Mutating a minibinder against a DUF3219 family protein

The target is a DUF3219 family protein from Bacillales, possibly a single domain of it.

Target sequence: MAKQVILNGNRIDVYNYKEETVAEKGEQAIHLSFDFKVSHQEYHDITTLLYDLYFDVSVPEDALEFRGMIDKYYTSLTNLYEEDAVGEFHLELKETDGEED

Starting binder, a 92-residue minibinder: SLSVRVKRGVDENGNPYYSVSKEEGQERPFARARRVLLLLQDYRVFRPLDIIVEEDDNGDYTVTIEDGDDVFTYDVEDAEEAAERYLEDRRQ

A model of the two together, with the target as the first chain:
Amino acid sequence: MAKQVILNGNRIDVYNYKEETVAEKGEQAIHLSFDFKVSHQEYHDITTLLYDLYFDVSVPEDALEFRGMIDKYYTSLTNLYEEDAVGEFHLELKETDGEED
Amino acid sequence: SLSVRVKRGVDENGNPYYSVSKEEGQERPFARARRVLLLLQDYRVFRPLDIIVEEDDNGDYTVTIEDGDDVFTYDVEDAEEAAERYLEDRRQ
């Protein structure tokens, strides 16, 4: 199912999207899991985006907004600066009430 | 002290990958490990490396990069310094 996730105002087209509620410290928290592809041209912008500690997360199709942190990061080991390269990324984010540093 | 390791693997199709997961209480060393990996890939280092980030009780960090038989250990303040020092050491 094609879907968009917005992280700190940056739109990402995702697939294998999963949204669930998990228990954390006796309360319910949102957990997202999704994959996306990154081309050669997009790579630097994506690495810059994913450098942040906290994310304002929006999923417009679900009218979902929350603030979260990445709790899992997966990337294919591919030279993304080759002309035809496409990297595979998997992210998991969990809702947090953490402070900005 | 806290320790986060970037796991290196090969998927079912033989494609290499990196993976790192955050455990409770490891938010900062997890972020640093992710950042070191991101910086090295942005600097065009795509060979298989093992990356370990440790945070001591004072909040000071050590980044260890295992590059085959070579091991590089840095007492650093941030991921940028670790990545830059590794690249400089590798050139020599």
């Amino acid at each position: 199912m094609a879907k968009q996730v917005i992280l700190n105002g940056n739109r990402i087209d995702v697939y294998n999207y999963k949204e669930e509620t998990v228990a954390e410290k006796g309360e319910q928290a949102i957990h997202l899991s999704f994959d996306f592809k990154v081309s050669h041209q997009e790579y630097h912008d994506i690495t810059t985006l994913l450098y942040d500690l906290y994310f304002d997360v929006s999923v417009p199709e679900d009218a979902l907004e929350f603030r979260g942190m990445i709790d899992k990061y997966y990337t294919s080991l591919t030279n993304l600066y080759e002309e035809d390269a496409v990297g595979e990324f998997h992210l998991e984010l969990k809702e947090t009430d953490g402070e900005e540093d | 002290s806290l320790s986060v390791r970037v796991k290196r693997g090969v998927d079912e199709n033989g494609n290499p990958y990196y993976s790192v997961s955050k455990e409770e209480g490891q938010e900062r060393p997890f972020a640093r490990a992710r950042r070191v990996l991101l910086l090295l890939q942005d600097y065009r280092v795509f060979r298989p490396l093992d990356i370990i980030v440790e945070e001591d009780d004072n909040g000071d960090y050590t980044v260890t990069i295992e590059d085959g038989d070579d091991v590089f250990t840095y007492d650093v303040e941030d991921a940028e310094e670790a990545a830059e020092r590794y690249l400089e050491d590798r050139r020599q």

The target's site combines a helical stretch from His40 to Asp52, a strand from Met69 to Ser76, and adjoining loops. The binder meets it with its second strand, first helix and nearby loops. All structures and binding effects here are computed predictions, not measurements. Each mutant is compared with the baseline, the best design so far.

The first mutant combines Y18E and S19Y in the binder's strand. Tyr18 pairs backbones with target Thr75 and lies against Thr75 and Leu77, while Ser19 only grazes Lys72, Tyr73 and Tyr74. The pair ranks far lower. No reliable complex emerges, so contacts cannot explain it, though added charge or bulk may disturb the strand pairing.

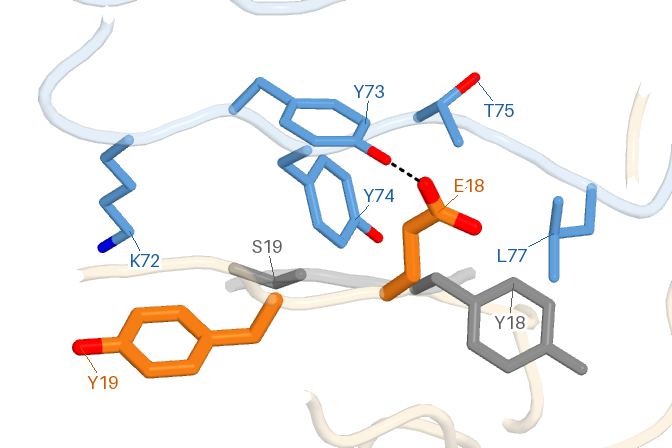
Y18E and S19Y near target Lys72 to Thr75 and Leu77, with old side chains gray, new ones orange and target residues blue. Each close-up shows one of several predicted models, with close polar atoms joined by dashes; the text follows the consensus of the predictions, so the two can differ.

R34P and R35K alter the helix. Arg34 hydrogen-bonds to the backbone of target Leu50 and Asp52 and touches Ile70 and Tyr73; Arg35 rests on Tyr51 and bonds to its backbone. This mutant is expected to reduce affinity sharply. Its placement is uncertain, and proline, a helix breaker, is a plausible but unisolated cause.

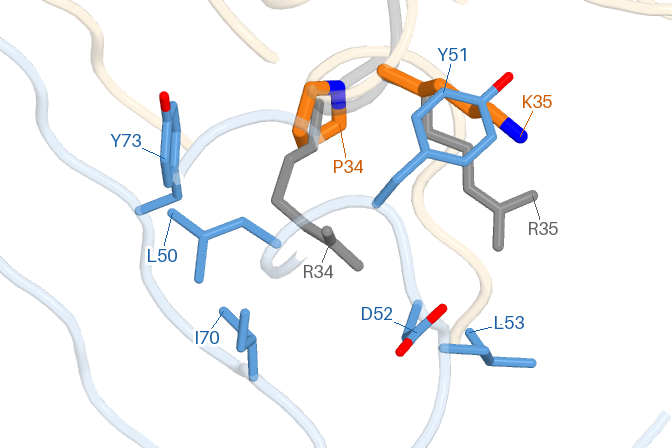
R34P and R35K overlaid on the baseline's pose, near target Leu50 to Leu53, Ile70 and Tyr73.

D69N changes a binder loop residue with no lasting target contact. It is predicted to be neutral and is not kept. Asn69 also stays clear of the target, so the charge here probably matters little.

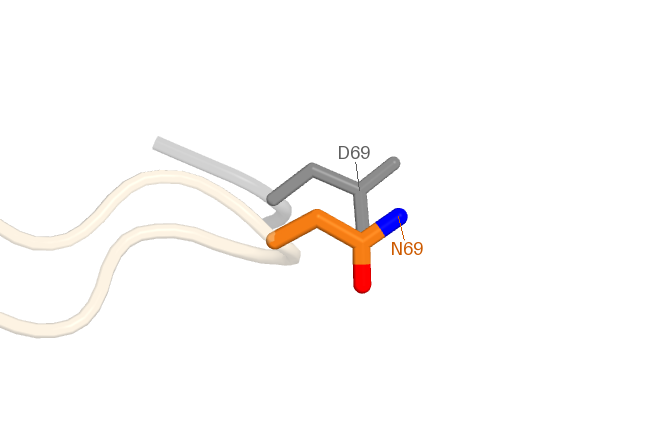
D69N, with no target residue close enough to draw.

Next come Y18Q and K22M. Tyr18 lies against target Thr75 and Leu77, and Lys22 pairs backbones with and touches Asp71. Together they are predicted to boost binding greatly, and this mutant becomes the baseline. Both backbone pairings survive, Gln18 still touches Leu77, and Met22 additionally reaches Met69 and Lys94. Elsewhere, binder Asp42 gains target Thr47, and binder Phe46 shifts from Thr78 and Asn79 toward Tyr43. Methionine's flexible, nonpolar chain may suit its neighbors, but neither mutation can be credited alone.

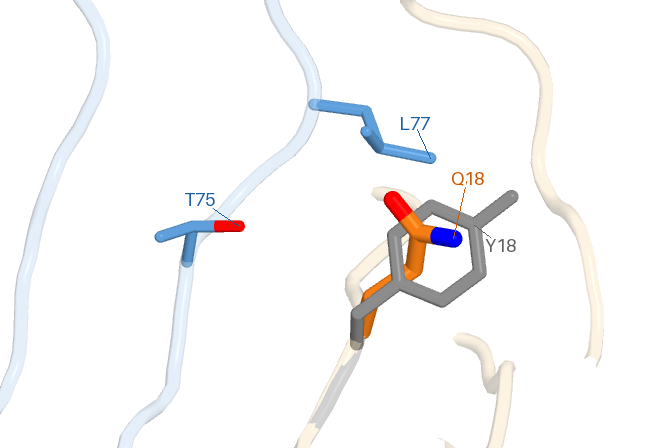
Y18Q beside target Thr75 and Leu77.

V20N replaces a strand valine that pairs backbones with target Tyr73 and leans on it. The change is expected to hurt badly. Asn20 keeps these contacts and even adds a hydrogen bond to Tyr73, but binder Leu38 and Gln41 lose their packing and hydrogen bond, respectively, with that tyrosine. A polar group may unsettle this cluster, and asparagine favors strands less than valine does.

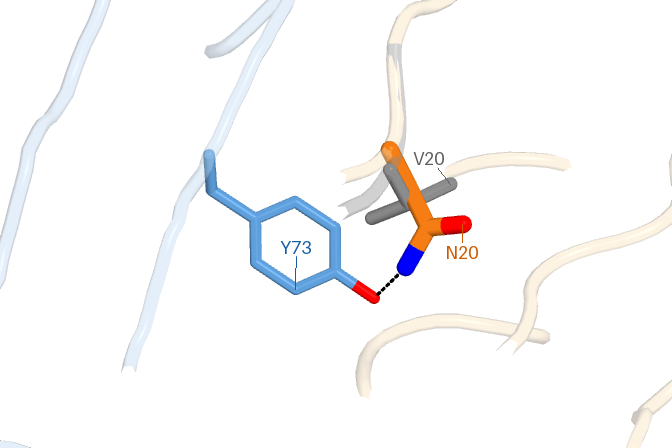
V20N beside target Tyr73.

S21K is paired with F46Q. Ser21 brushes target Asp71 and Lys72, while Phe46, in a loop, sits against Tyr43 and Leu80. The result ranks much lower. Lys21 now meets Lys72, and Gln46 trades the ring's contacts for a hydrogen bond to the Thr78 backbone. Like-charge repulsion and lost nonpolar contact could both contribute.

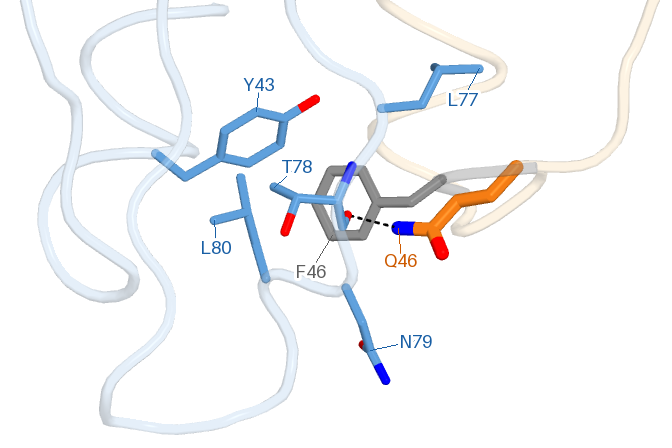
F46Q among target Tyr43 and Leu77 to Leu80.

M22F and L39F replace the methionine touching target Met69, Asp71 and Lys94 and a helix leucine resting on Tyr51. They are predicted to be strongly deleterious. Phe22 retains methionine's partners, but Phe39 hardly reaches Tyr51, and binder Gln41 loses its hydrogen bond to target Thr75. Either rigid ring may fit poorly.

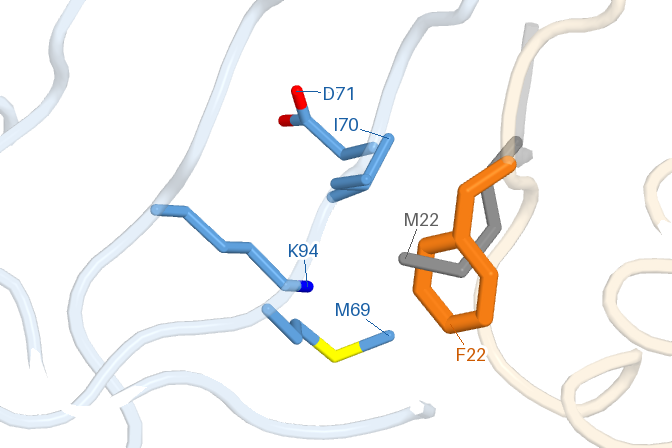
M22F near target Met69, Ile70, Asp71 and Lys94.

Q18F changes the glutamine that pairs with target Thr75 and touches Leu77. Binding is predicted to diminish greatly. Phe18 keeps the backbone pairing but lies against Thr75 instead of Leu77, and the bond from binder Gln41 to Thr75 disappears. A ring may crowd this spot, which would also fit the earlier gain when Tyr18 was replaced.

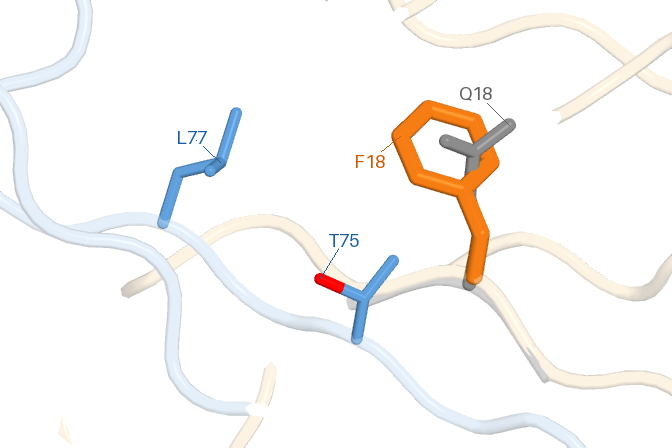
Q18F beside target Thr75 and Leu77.

In the mutant with Y17M and D42N, the outgoing Tyr17 touches target Tyr74, and Asp42 hydrogen-bonds to His44 and Thr47. It ranks lower. Met17 still meets Tyr74, while Asn42 bonds only to His44. Losing either the aromatic pairing or the Thr47 contact might account for the drop.

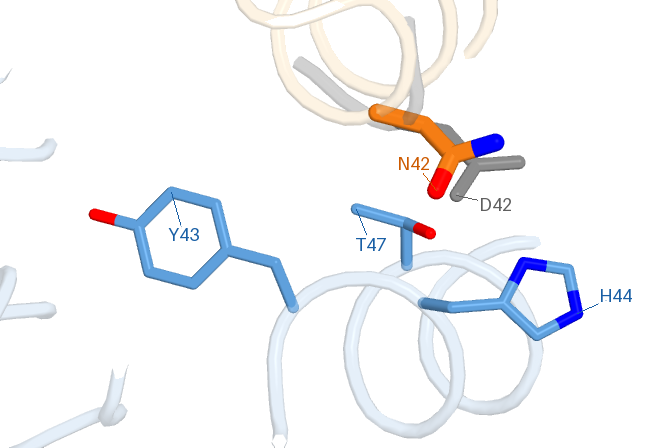
D42N near target Tyr43, His44 and Thr47.

L38N and Q41M both fall in the helix. Leu38 nestles among target Thr47, Leu50, Tyr51 and Tyr73, and Gln41 hydrogen-bonds to Tyr73 and Thr75. A large loss of affinity is expected. The complex cannot be modelled with confidence, though a small polar residue seems ill suited to leucine's largely nonpolar surroundings.

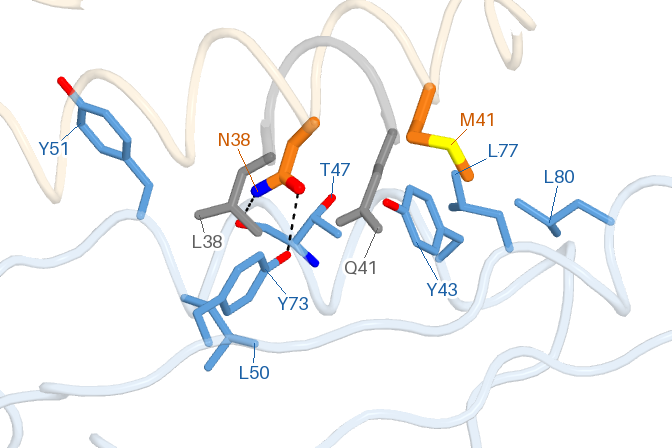
L38N and Q41M near target Tyr43, Thr47, Leu50, Tyr51, Tyr73, Leu77 and Leu80.

F30Y and F46R exchange the rings that contact target Ile70 and Asp71, and Tyr43 and Leu80, respectively. This combination is expected to hurt severely. There is no dependable pose to inspect, but both mutations add polarity where a nonpolar ring met the target.

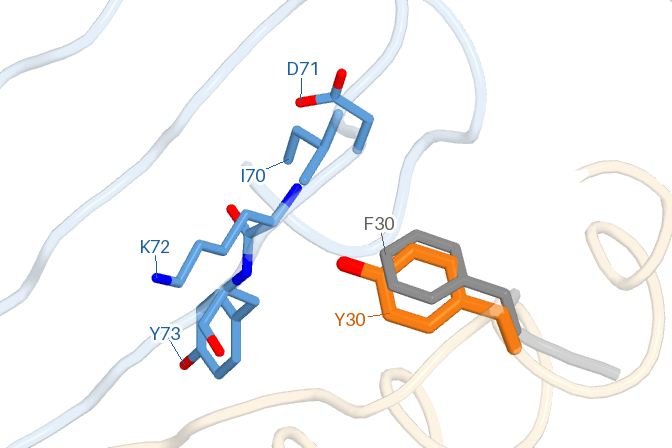
F30Y overlaid on the baseline's pose, near target Ile70 to Tyr73.

S19F and R35I replace a serine now touching target Tyr74 and the arginine that holds Tyr51. The mutant ranks far below the baseline. Its binding mode is unresolved. A ring at 19 may be too bulky, and isoleucine's side chain cannot bond to the Tyr51 backbone.

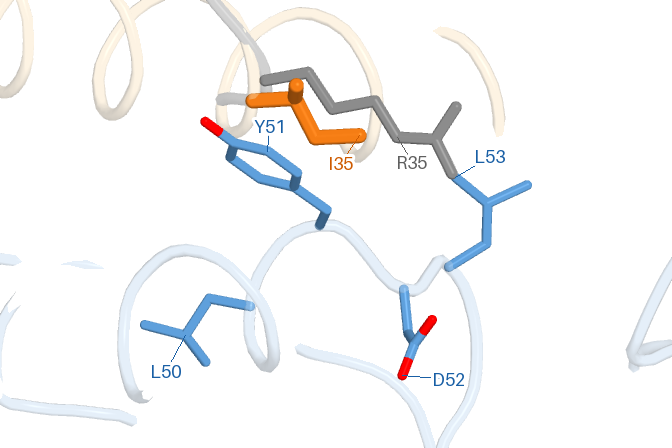
R35I near target Leu50 to Leu53.

R44Q and F46M lie in the loop after the helix. Binder Arg44 touches target His40 and bonds to its backbone, while Phe46 covers Tyr43 and Leu80. The prediction is a strongly deleterious effect. Gln44 only skims His40, and Met46 makes faint contact with Leu77 and Leu80, suggesting that the loop loses its grip.

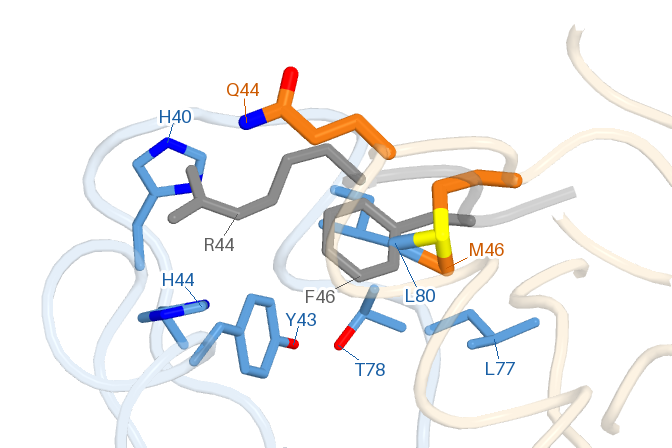
R44Q and F46M near target His40, Tyr43, His44, Leu77, Thr78 and Leu80.

R34I removes the arginine that bonds to the backbone of target Leu50 and Asp52 and touches Ile70 and Tyr73. It is expected to enhance affinity and is carried forward as the baseline. Ile34 gives up those hydrogen bonds but contacts Leu53 as well as Ile70 and Tyr73; binder Asp42 also lets go of target Thr47. This hydrophobic patch seems to prefer a nonpolar side chain, provided it leaves the helix intact, as proline probably would not.

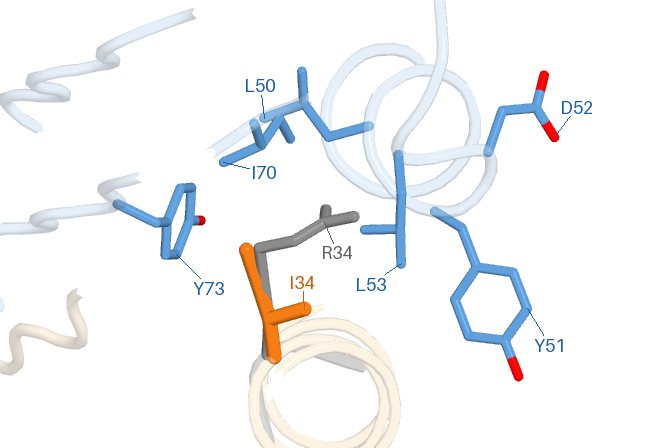
R34I among target Leu50 to Leu53, Ile70 and Tyr73.

I34V is combined with D42N. Ile34 touches target Leu53, Ile70 and Tyr73, and Asp42 bonds to His44. The pair ranks about level, so the baseline stays. The shorter Val34 reaches only Leu53, while Asn42 bonds to His44, Thr47 and Thr48. Added polar contacts may offset lost packing, or both changes may matter little.

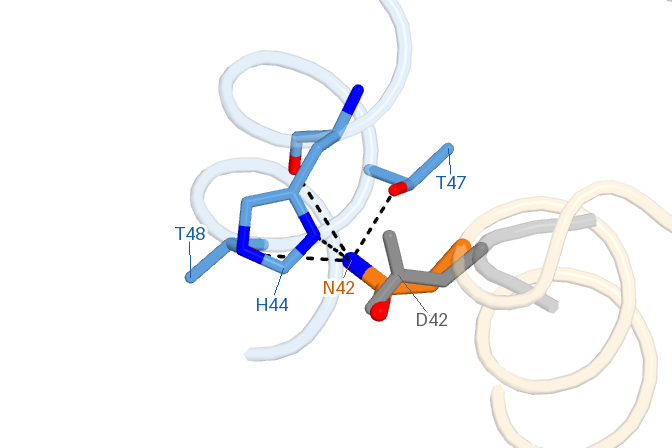
D42N near target His44, Thr47 and Thr48.

Q41M replaces the glutamine that touches and hydrogen-bonds to target Tyr73. It is predicted to diminish binding. Met41 settles against Tyr43 and Thr75 instead, and this nonpolar contact apparently does not repay the lost bond.

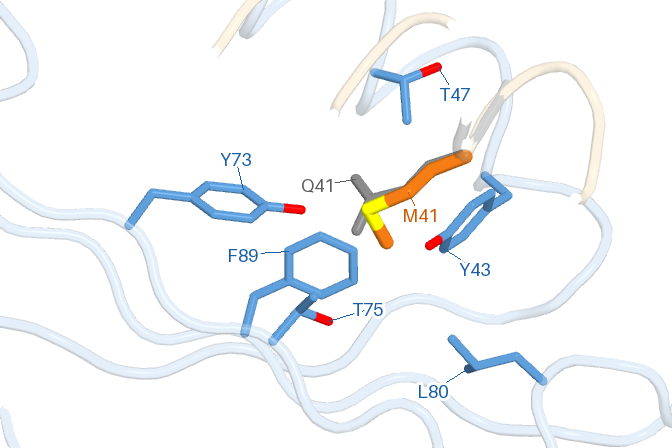
Q41M among target Tyr43, Thr47, Tyr73, Thr75, Leu80 and Phe89.

The best design carries Y18Q, K22M and R34I. It ranks far higher than the start, and its interface is predicted with confidence.

Final sequence: SLSVRVKRGVDENGNPYQSVSMEEGQERPFARAIRVLLLLQDYRVFRPLDIIVEEDDNGDYTVTIEDGDDVFTYDVEDAEEAAERYLEDRRQ

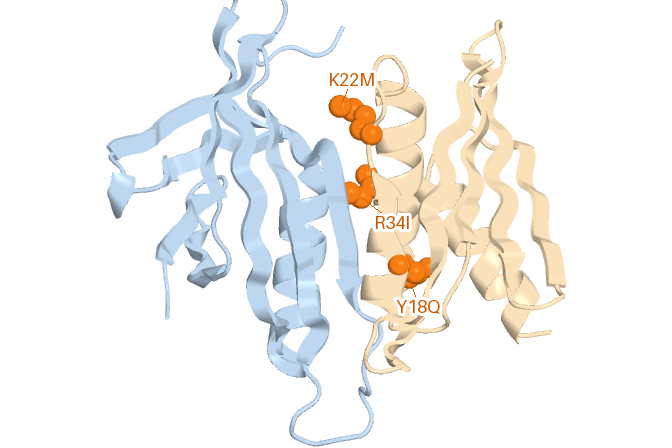
The final complex, with the target pale blue, the binder pale orange and side chains that differ from the start as orange spheres.

For this target, the predictions favor a binder strand whose residues 16, 18, 20 and 22 pair backbones with target Leu77, Thr75, Tyr73 and Asp71. Glutamine is preferred over phenylalanine at 18, and valine over asparagine at 20. Methionine at 22 is favored in combination with Gln18.

In the binder's helix, they favor isoleucine at 34 against target Leu53, Ile70 and Tyr73, and hydrogen-bonding glutamine at 41 beside Tyr73. Binder position 42 may accept aspartate or asparagine near target His44, though the evidence is mixed.

With less certainty, because they were changed only in pairs, the predictions favor keeping binder Phe30 against target Ile70, Arg35, Leu38 and Leu39 around Tyr51, Arg44 at His40, and Phe46 over Tyr43 and Leu80. They argue against aromatic rings at 18 or 19, proline within the helix, and polar side chains at 20, 38 or 46, even when a new hydrogen bond appears.